# Substitutions in a nanobody modeled against a bacterial BON domain-containing protein

The target was a bacterial BON domain-containing protein, possibly a single domain of it, and the binder was a 117-residue nanobody (VHH).

Target sequence: MAGPIDLEVNRQVRKILIRHWIDLGRVLFRSVQGSVTVRGTLERIAGVSEPLTPTIVATIFFELKRAPDVRRLTVDLTNWKEEAGNWKRVEASDITPAAPPSTGVGGTYRIADSTP

Starting nanobody: QVQLQESGGGLVEAGGSLRLSCLGSGLISSFDLVGWFRQAPGKEREFVASIFWEDGDTNYADSVKGRFTISRDNAKNTVYLQMSSLKPEDTAVYYCAGNRAYSPAVWGQGTQVTVSS

Computed backbone of the complex, before any changes:
Amino acid sequence: MAGPIDLEVNRQVRKILIRHWIDLGRVLFRSVQGSVTVRGTLERIAGVSEPLTPTIVATIFFELKRAPDVRRLTVDLTNWKEEAGNWKRVEASDITPAAPPSTGVGGTYRIADSTP
Amino acid sequence: QVQLQESGGGLVEAGGSLRLSCLGSGLISSFDLVGWFRQAPGKEREFVASIFWEDGDTNYADSVKGRFTISRDNAKNTVYLQMSSLKPEDTAVYYCAGNRAYSPAVWGQGTQVTVSS
């Protein structure tokens, strides 16, 4: 159940995102009892030349975590993920990995080279 | 839907001053952040200054800090950019932009500022 603090938490979240020129048409956020969720796509507005970097993204979410009355932050973005405290952009090629190593057919050809 | 209209551009000599205005077709206070960007021929659009509407908090690019002042006038539904100590490098089209939750950002059409030496 949303309470009175959630209005102020939502205001603080909005201010932090907007200060970084985030396109708020592509991201959704909501606080329920100080539990903040942020979903969607995190990008700057069109026309801003400087792209988001892992450092800027880390700064944004650090500010969100420390905002007054924020008790929990859950992030579910299409284009960023956090791994061990480090933010990484989700690459479109994640479903098409780099060319597989030339281990061949399970290395069968090289295994058949069975020299001592 | 609020539209933004810049005005006040023109030709000015180096060392001079100029004030740009950004007027909203509806309440400009519907934006949380209003700012100015500029684009010189052949260059990327770059940030100049911004003001957070609610508390008046401002931010400036290093290249204009100390020379430009962003301000707001709620009664006139307008954001201003006061430019002083102008240099030829300040020559650009200046754009007003607004950012807010749950709506796309809005850009004005721009106003030309030309600083002659």

The site comprised a target helix bearing R14, K15, I18 and R19, the following loop from W21 to G25, the strand residue F29, and a second loop from I45 to E50. It combined positive charges, hydrophobic side chains and exposed backbone. Residues are numbered sequentially along each chain, without an antibody numbering scheme.

All structures and effects on binding described here came from a structure prediction model, and none was measured in the laboratory. Each round applied substitutions to the running best, initially the starting nanobody.

## Round 1: L33Y and S50R

In the binder, L33 of CDR1 rested against target I18 and W21, while S50 of CDR2 grazed W21. From the prediction, it seemed that the L33Y/S50R variant bound far less strongly than the running best. No reliable binding position emerged. Both replacements were larger and may have crowded the tryptophan, but their effects could not be separated.

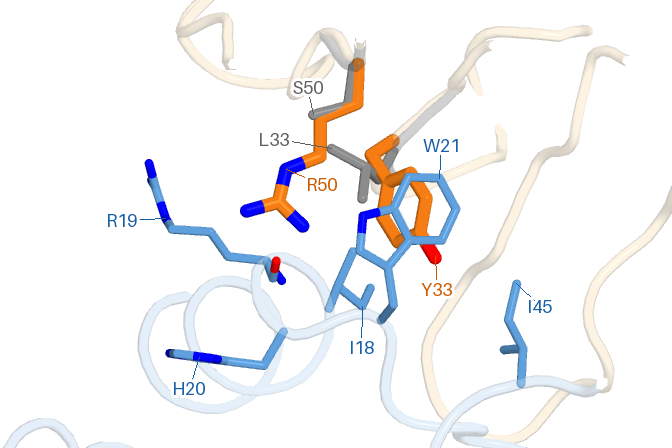
L33Y and S50R are overlaid on the earlier pose near target I18 and W21, with old side chains gray, new ones orange and target residues blue. Dashes in these pictures mark polar contacts in a single prediction; the text follows the consensus of the predictions, so the two can differ.

## Round 2: G35R and Y102Q

Binder G35 in CDR1 lightly touched target W21. Y102 in CDR3 lay against target L28 and hydrogen-bonded to the backbone of L24 and F29. The model suggested that G35R with Y102Q might render the binder much less potent, and it could not place the variant confidently. Arginine may not have fitted where glycine sat, and glutamine lacked tyrosine's broad packing surface.

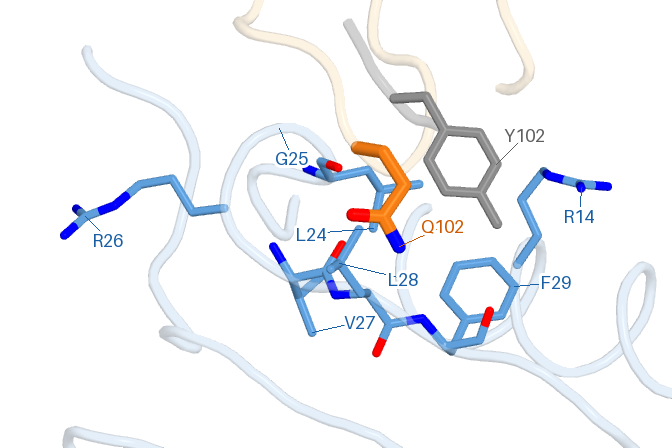
Y102Q is overlaid on the earlier pose beside target L24, L28 and F29.

## Round 3: S50R

This round changed only binder S50, the small residue at the edge of target W21. When S50R was modeled, the complex was greatly destabilized and had no dependable geometry. A long cation was probably ill suited to a space near W21 and the positive target R19. This substitution alone could have accounted for round 1.

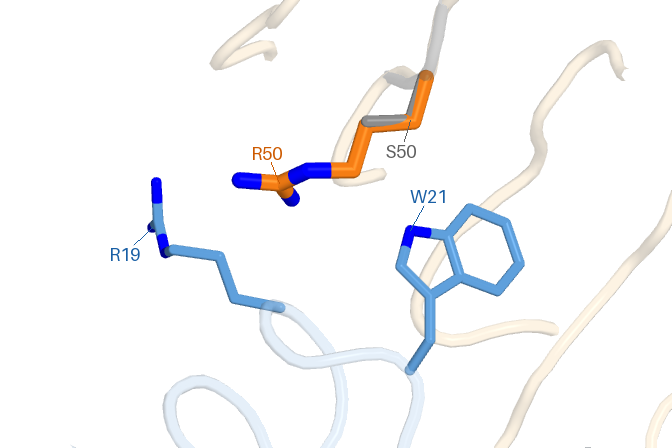
S50R is overlaid on the earlier pose near target R19 and W21.

## Round 4: L33K and A101V

Binder L33 contacted target I18 and W21, and A101 in CDR3 contacted target L24. Together, L33K and A101V left the nanobody a much weaker binder in the prediction, with no trustworthy placement. A lysine charge against hydrophobic residues was a plausible cause, although valine's branching might also have interfered.

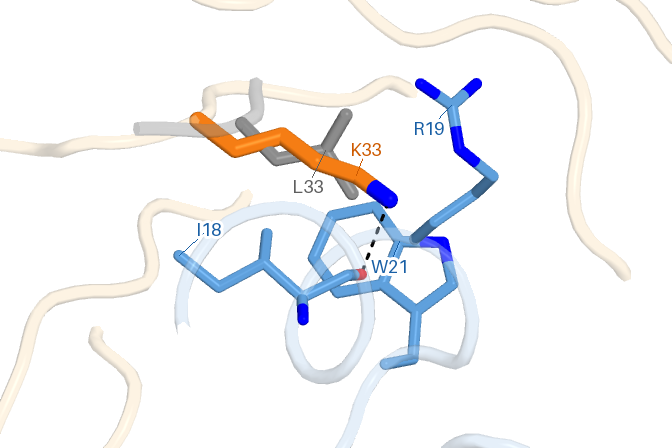
L33K is shown with target I18, R19 and W21.

## Round 5: L33F and G35E

Both binder positions bordered target W21, with L33 also reaching I18. The L33F and G35E substitutions severely compromised predicted affinity, and the binding mode was again uncertain. The ring may have been too bulky, or glutamate may have been forced into a nonpolar space.

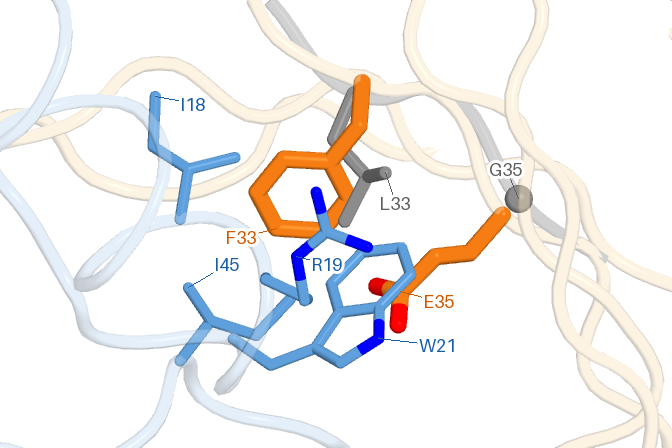
L33F and G35E are overlaid on the earlier pose near target I18, W21 and I45.

## Round 6: Y102G

Y102G removed the binder side chain that met target L28 and F29, at a position whose backbone paired with target L24. It seemed from the model that this variant bound less strongly than the running best. Glycine kept no steady contact. Binder N99 also lost its hydrogen bond to target I22, and framework W107 its packing on target I45 and A46, suggesting that the tyrosine had helped hold CDR3 in place.

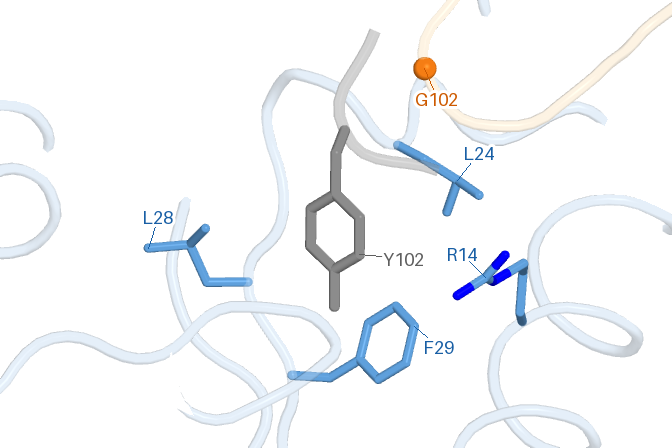
Y102G is shown with target L24, L28 and F29.

## Round 7: L33F and E54L

Binder L33 spanned target I18 and W21, whereas E54 in CDR2 only brushed target R11. The prediction indicated that L33F with E54L might make the binder less potent. L54 packed against R11, but F33 retained only I18, and binder N99 lost its bond to target I22. The ring may have fitted poorly beside W21, though removing an acid near an arginine could also have contributed.

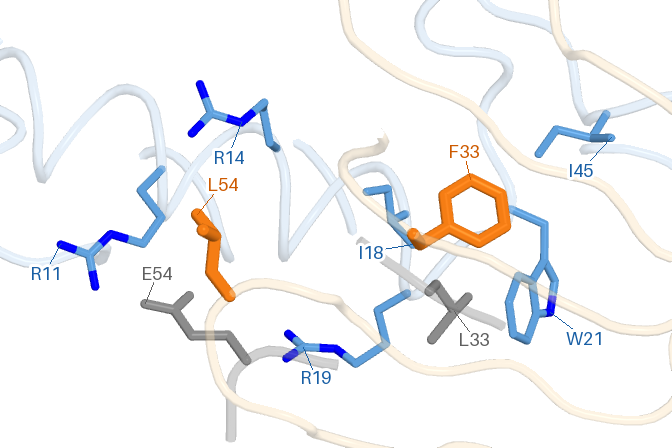
L33F and E54L are shown with target R11, I18 and W21.

## Round 8: S50R and F52M

Within the binder's CDR2, S50 skirted target W21 and F52 leaned on target K15. When S50R and F52M were modeled together, the complex was destabilized and could not be positioned reliably. Because S50R had been damaging alone, little could be inferred about methionine. The starting nanobody remained the running best.

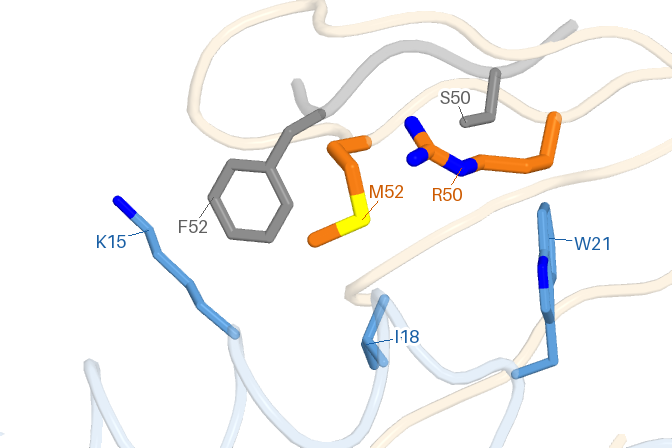
S50R and F52M are shown with target K15, I18 and W21.

## Round 9: N99Y and A101F

In the binder's CDR3, N99 touched target W21 and hydrogen-bonded to the I22 backbone, while A101 lay on target L24. N99Y and A101F left the nanobody a far stronger predicted binder, and both were carried forward.

Y99 packed against target I18, W21, I22 and I45 and hydrogen-bonded to the backbone of both I22 and L24. F101 reached target R14 as well as L24. Elsewhere, binder Y102 gained packing on L24 and F47 a backbone hydrogen bond to target E50, while W107 lost packing on target I45 and A46. Tyrosine appeared to suit a hydrophobic hollow edged with polar backbone, although this round could not divide the credit.

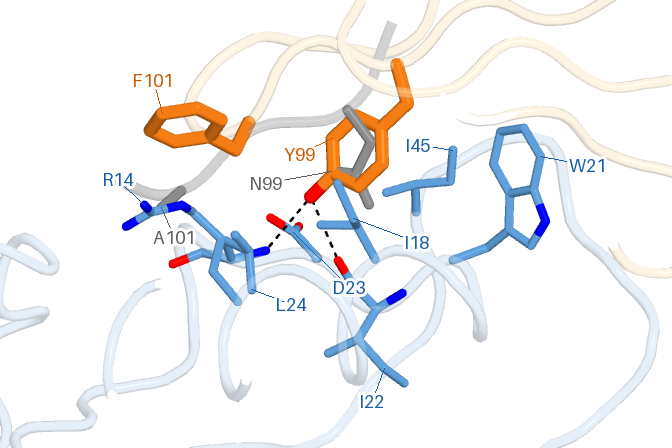
N99Y and A101F are shown with target R14, I18, W21, I22, L24 and I45.

## Round 10: G35Y and Y102F

Binder G35 still made slight contact with target W21, and Y102 now rested on target L24. The G35Y and Y102F substitutions sharply reduced expected affinity, leaving no credible docking. Since Y102F removed only a hydroxyl, the ring added at position 35 was the likelier cause, though neither was tested alone.

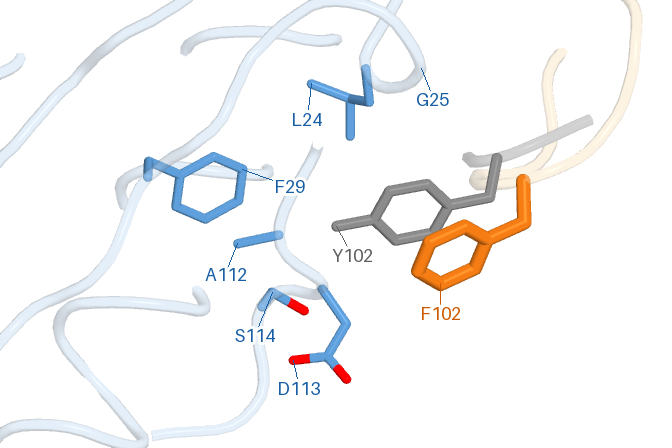
Y102F is overlaid on the earlier pose near target L24, G25 and F29.

## Round 11: D32M and G35I

In CDR1, binder D32 grazed target I18 and G35 grazed target W21. It seemed that the D32M/G35I variant bound far less strongly in the model, which found no reliable orientation. Charged, aromatic and aliphatic replacements of G35 had now all accompanied large losses. Lack of room would explain the pattern, but each had come with a second substitution.

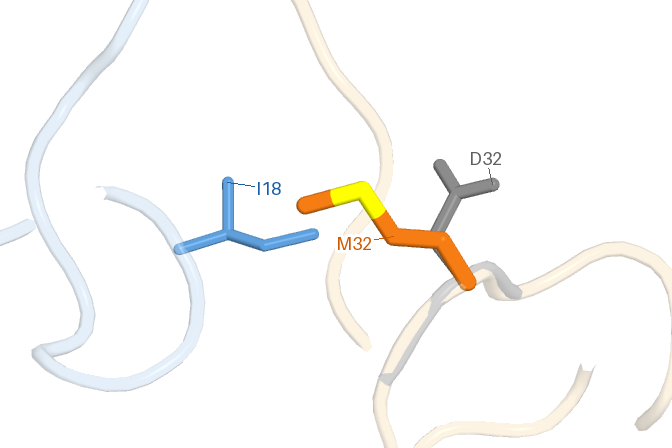
D32M is overlaid on the earlier pose beside target I18.

## Round 12: L33I

L33I exchanged the binder leucine on target I18 and W21 for its isomer. The model suggested that this might render the binder more potent, and the variant became the running best. Isoleucine touched the same residues, so the contacts did not explain the gain. Its branching may have improved the fit without adding bulk or charge.

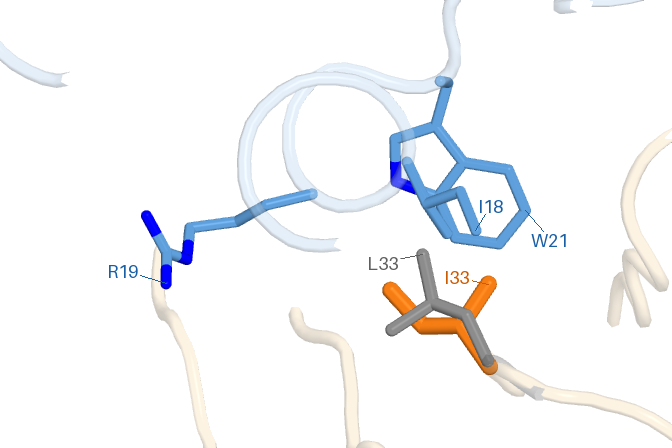
L33I is shown with target I18, R19 and W21.

## Round 13: W53L and F101A

Binder W53 in CDR2 had no persistent target contact, whereas F101 covered target R14, I18 and L24. When W53L and F101A were modeled, the complex was stabilized, and both were kept.

L53 remained out of contact and A101 touched only L24. Binder D32 gained a salt bridge with R14, while framework E44 and F47 lost packing on target S49 and W21, respectively. Removing the phenylalanine may have freed R14 to pair, though W53L could have acted indirectly. With alanine restored, Y99 became the likelier source of the gain in round 9.

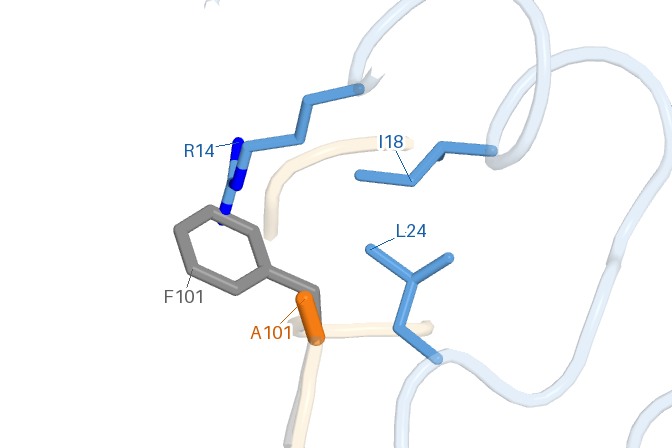
F101A is shown with target R14, I18 and L24.

## Round 14: D55Q

Binder D55 in CDR2 formed a salt bridge with target K15. D55Q left the nanobody about an equally good binder in the prediction and was not adopted. Glutamine only skimmed K15, and binder D57 lost its salt bridge with target R19, while E44 regained contact with target S49. These charge pairs may have contributed little because water competed for them.

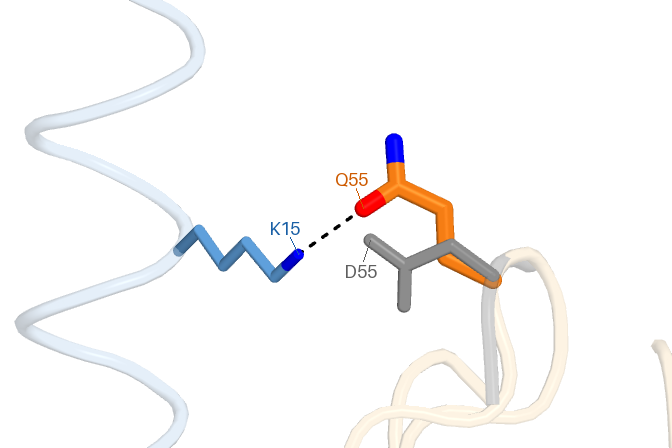
D55Q is shown beside target K15.

## Round 15: F52D and Y99R

Binder F52 now lay across target K15, I18 and R19, while Y99 filled the hollow beside target W21. The F52D and Y99R substitutions heavily compromised computed affinity. D52 hardly reached K15. R99 kept contact with target I18, W21 and I45 and the bond to I22, but lost packing on I22 and the bond to L24. Binder D32 also lost its salt bridge with target R14. Despite some new contacts elsewhere, charged side chains apparently substituted poorly for the aromatic pair.

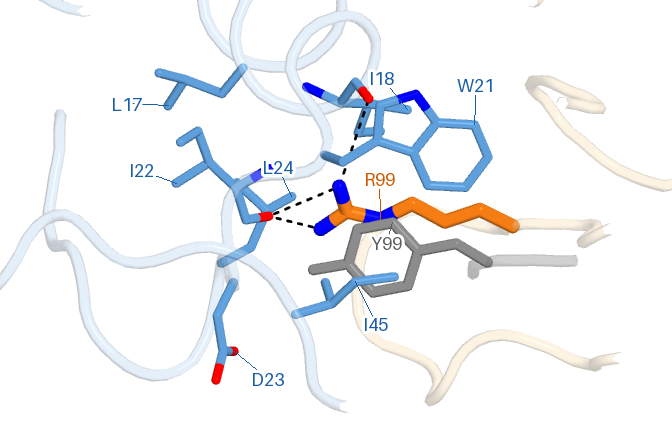
Y99R is shown with target I18, W21, I22, L24 and I45.

## Round 16: Y99S and A101E

Binder Y99 engaged target I18, W21, I22, L24 and I45, and A101 touched L24. The modeled Y99S/A101E variant seemed to bind far less strongly than the running best. S99 touched only W21. E101 kept L24 and formed a salt bridge with target R14, but binder Y102 lost L24 and R45 lost its hydrogen bond to target S49. The new charge pair probably could not offset the vacated hollow.

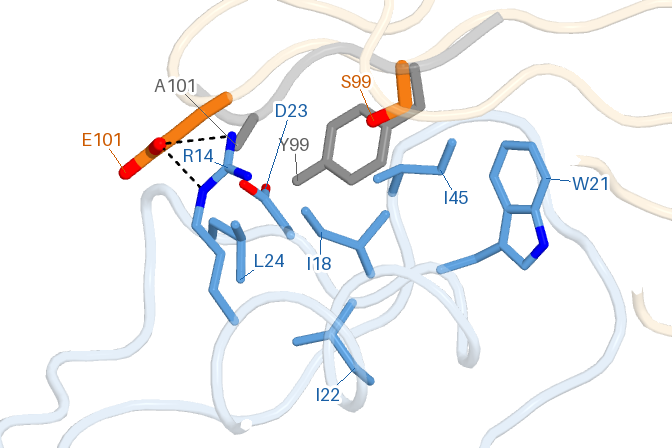
Y99S and A101E are shown with target R14, I18, W21, I22 and L24.

## The resulting design and the target's preferences

The best design was that of round 13, which differed from the start by L33I, W53L and N99Y. It was predicted to bind far better than the starting nanobody, with a confidently modeled interface.

Final nanobody: QVQLQESGGGLVEAGGSLRLSCLGSGLISSFDIVGWFRQAPGKEREFVASIFLEDGDTNYADSVKGRFTISRDNAKNTVYLQMSSLKPEDTAVYYCAGYRAYSPAVWGQGTQVTVSS

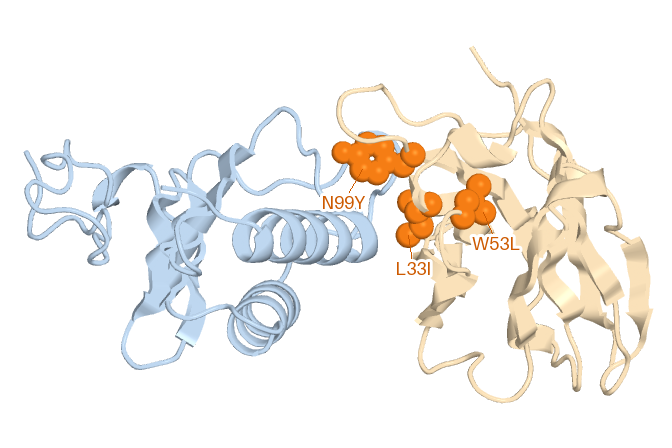
The whole final complex is shown with the target pale blue, the binder pale orange and side chains differing from the start as orange spheres.

The predictions favored an interface centered on target I18, W21, I22, L24 and I45. Tyrosine at binder position 99 served this patch best, combining aromatic packing with hydrogen bonds to the loop backbone. Position 33 favored a branched aliphatic residue, with isoleucine ahead of leucine. The best design also kept a small A101 and an aromatic Y102 against target L24, and F52 across the helix. Framework F37, E44, R45 and W107 held the second target loop.

Acidic binder residues D32, D55 and D57 complemented target R14, K15 and R19, although D55 was replaceable and a new salt bridge did not guarantee a gain. The predictions argued most directly against arginine at position 50 and glycine at 102. On the weaker evidence of paired substitutions, they also favored retaining G35, avoiding rings or lysine at 33, and keeping the aromatic side chains at 52 and 99.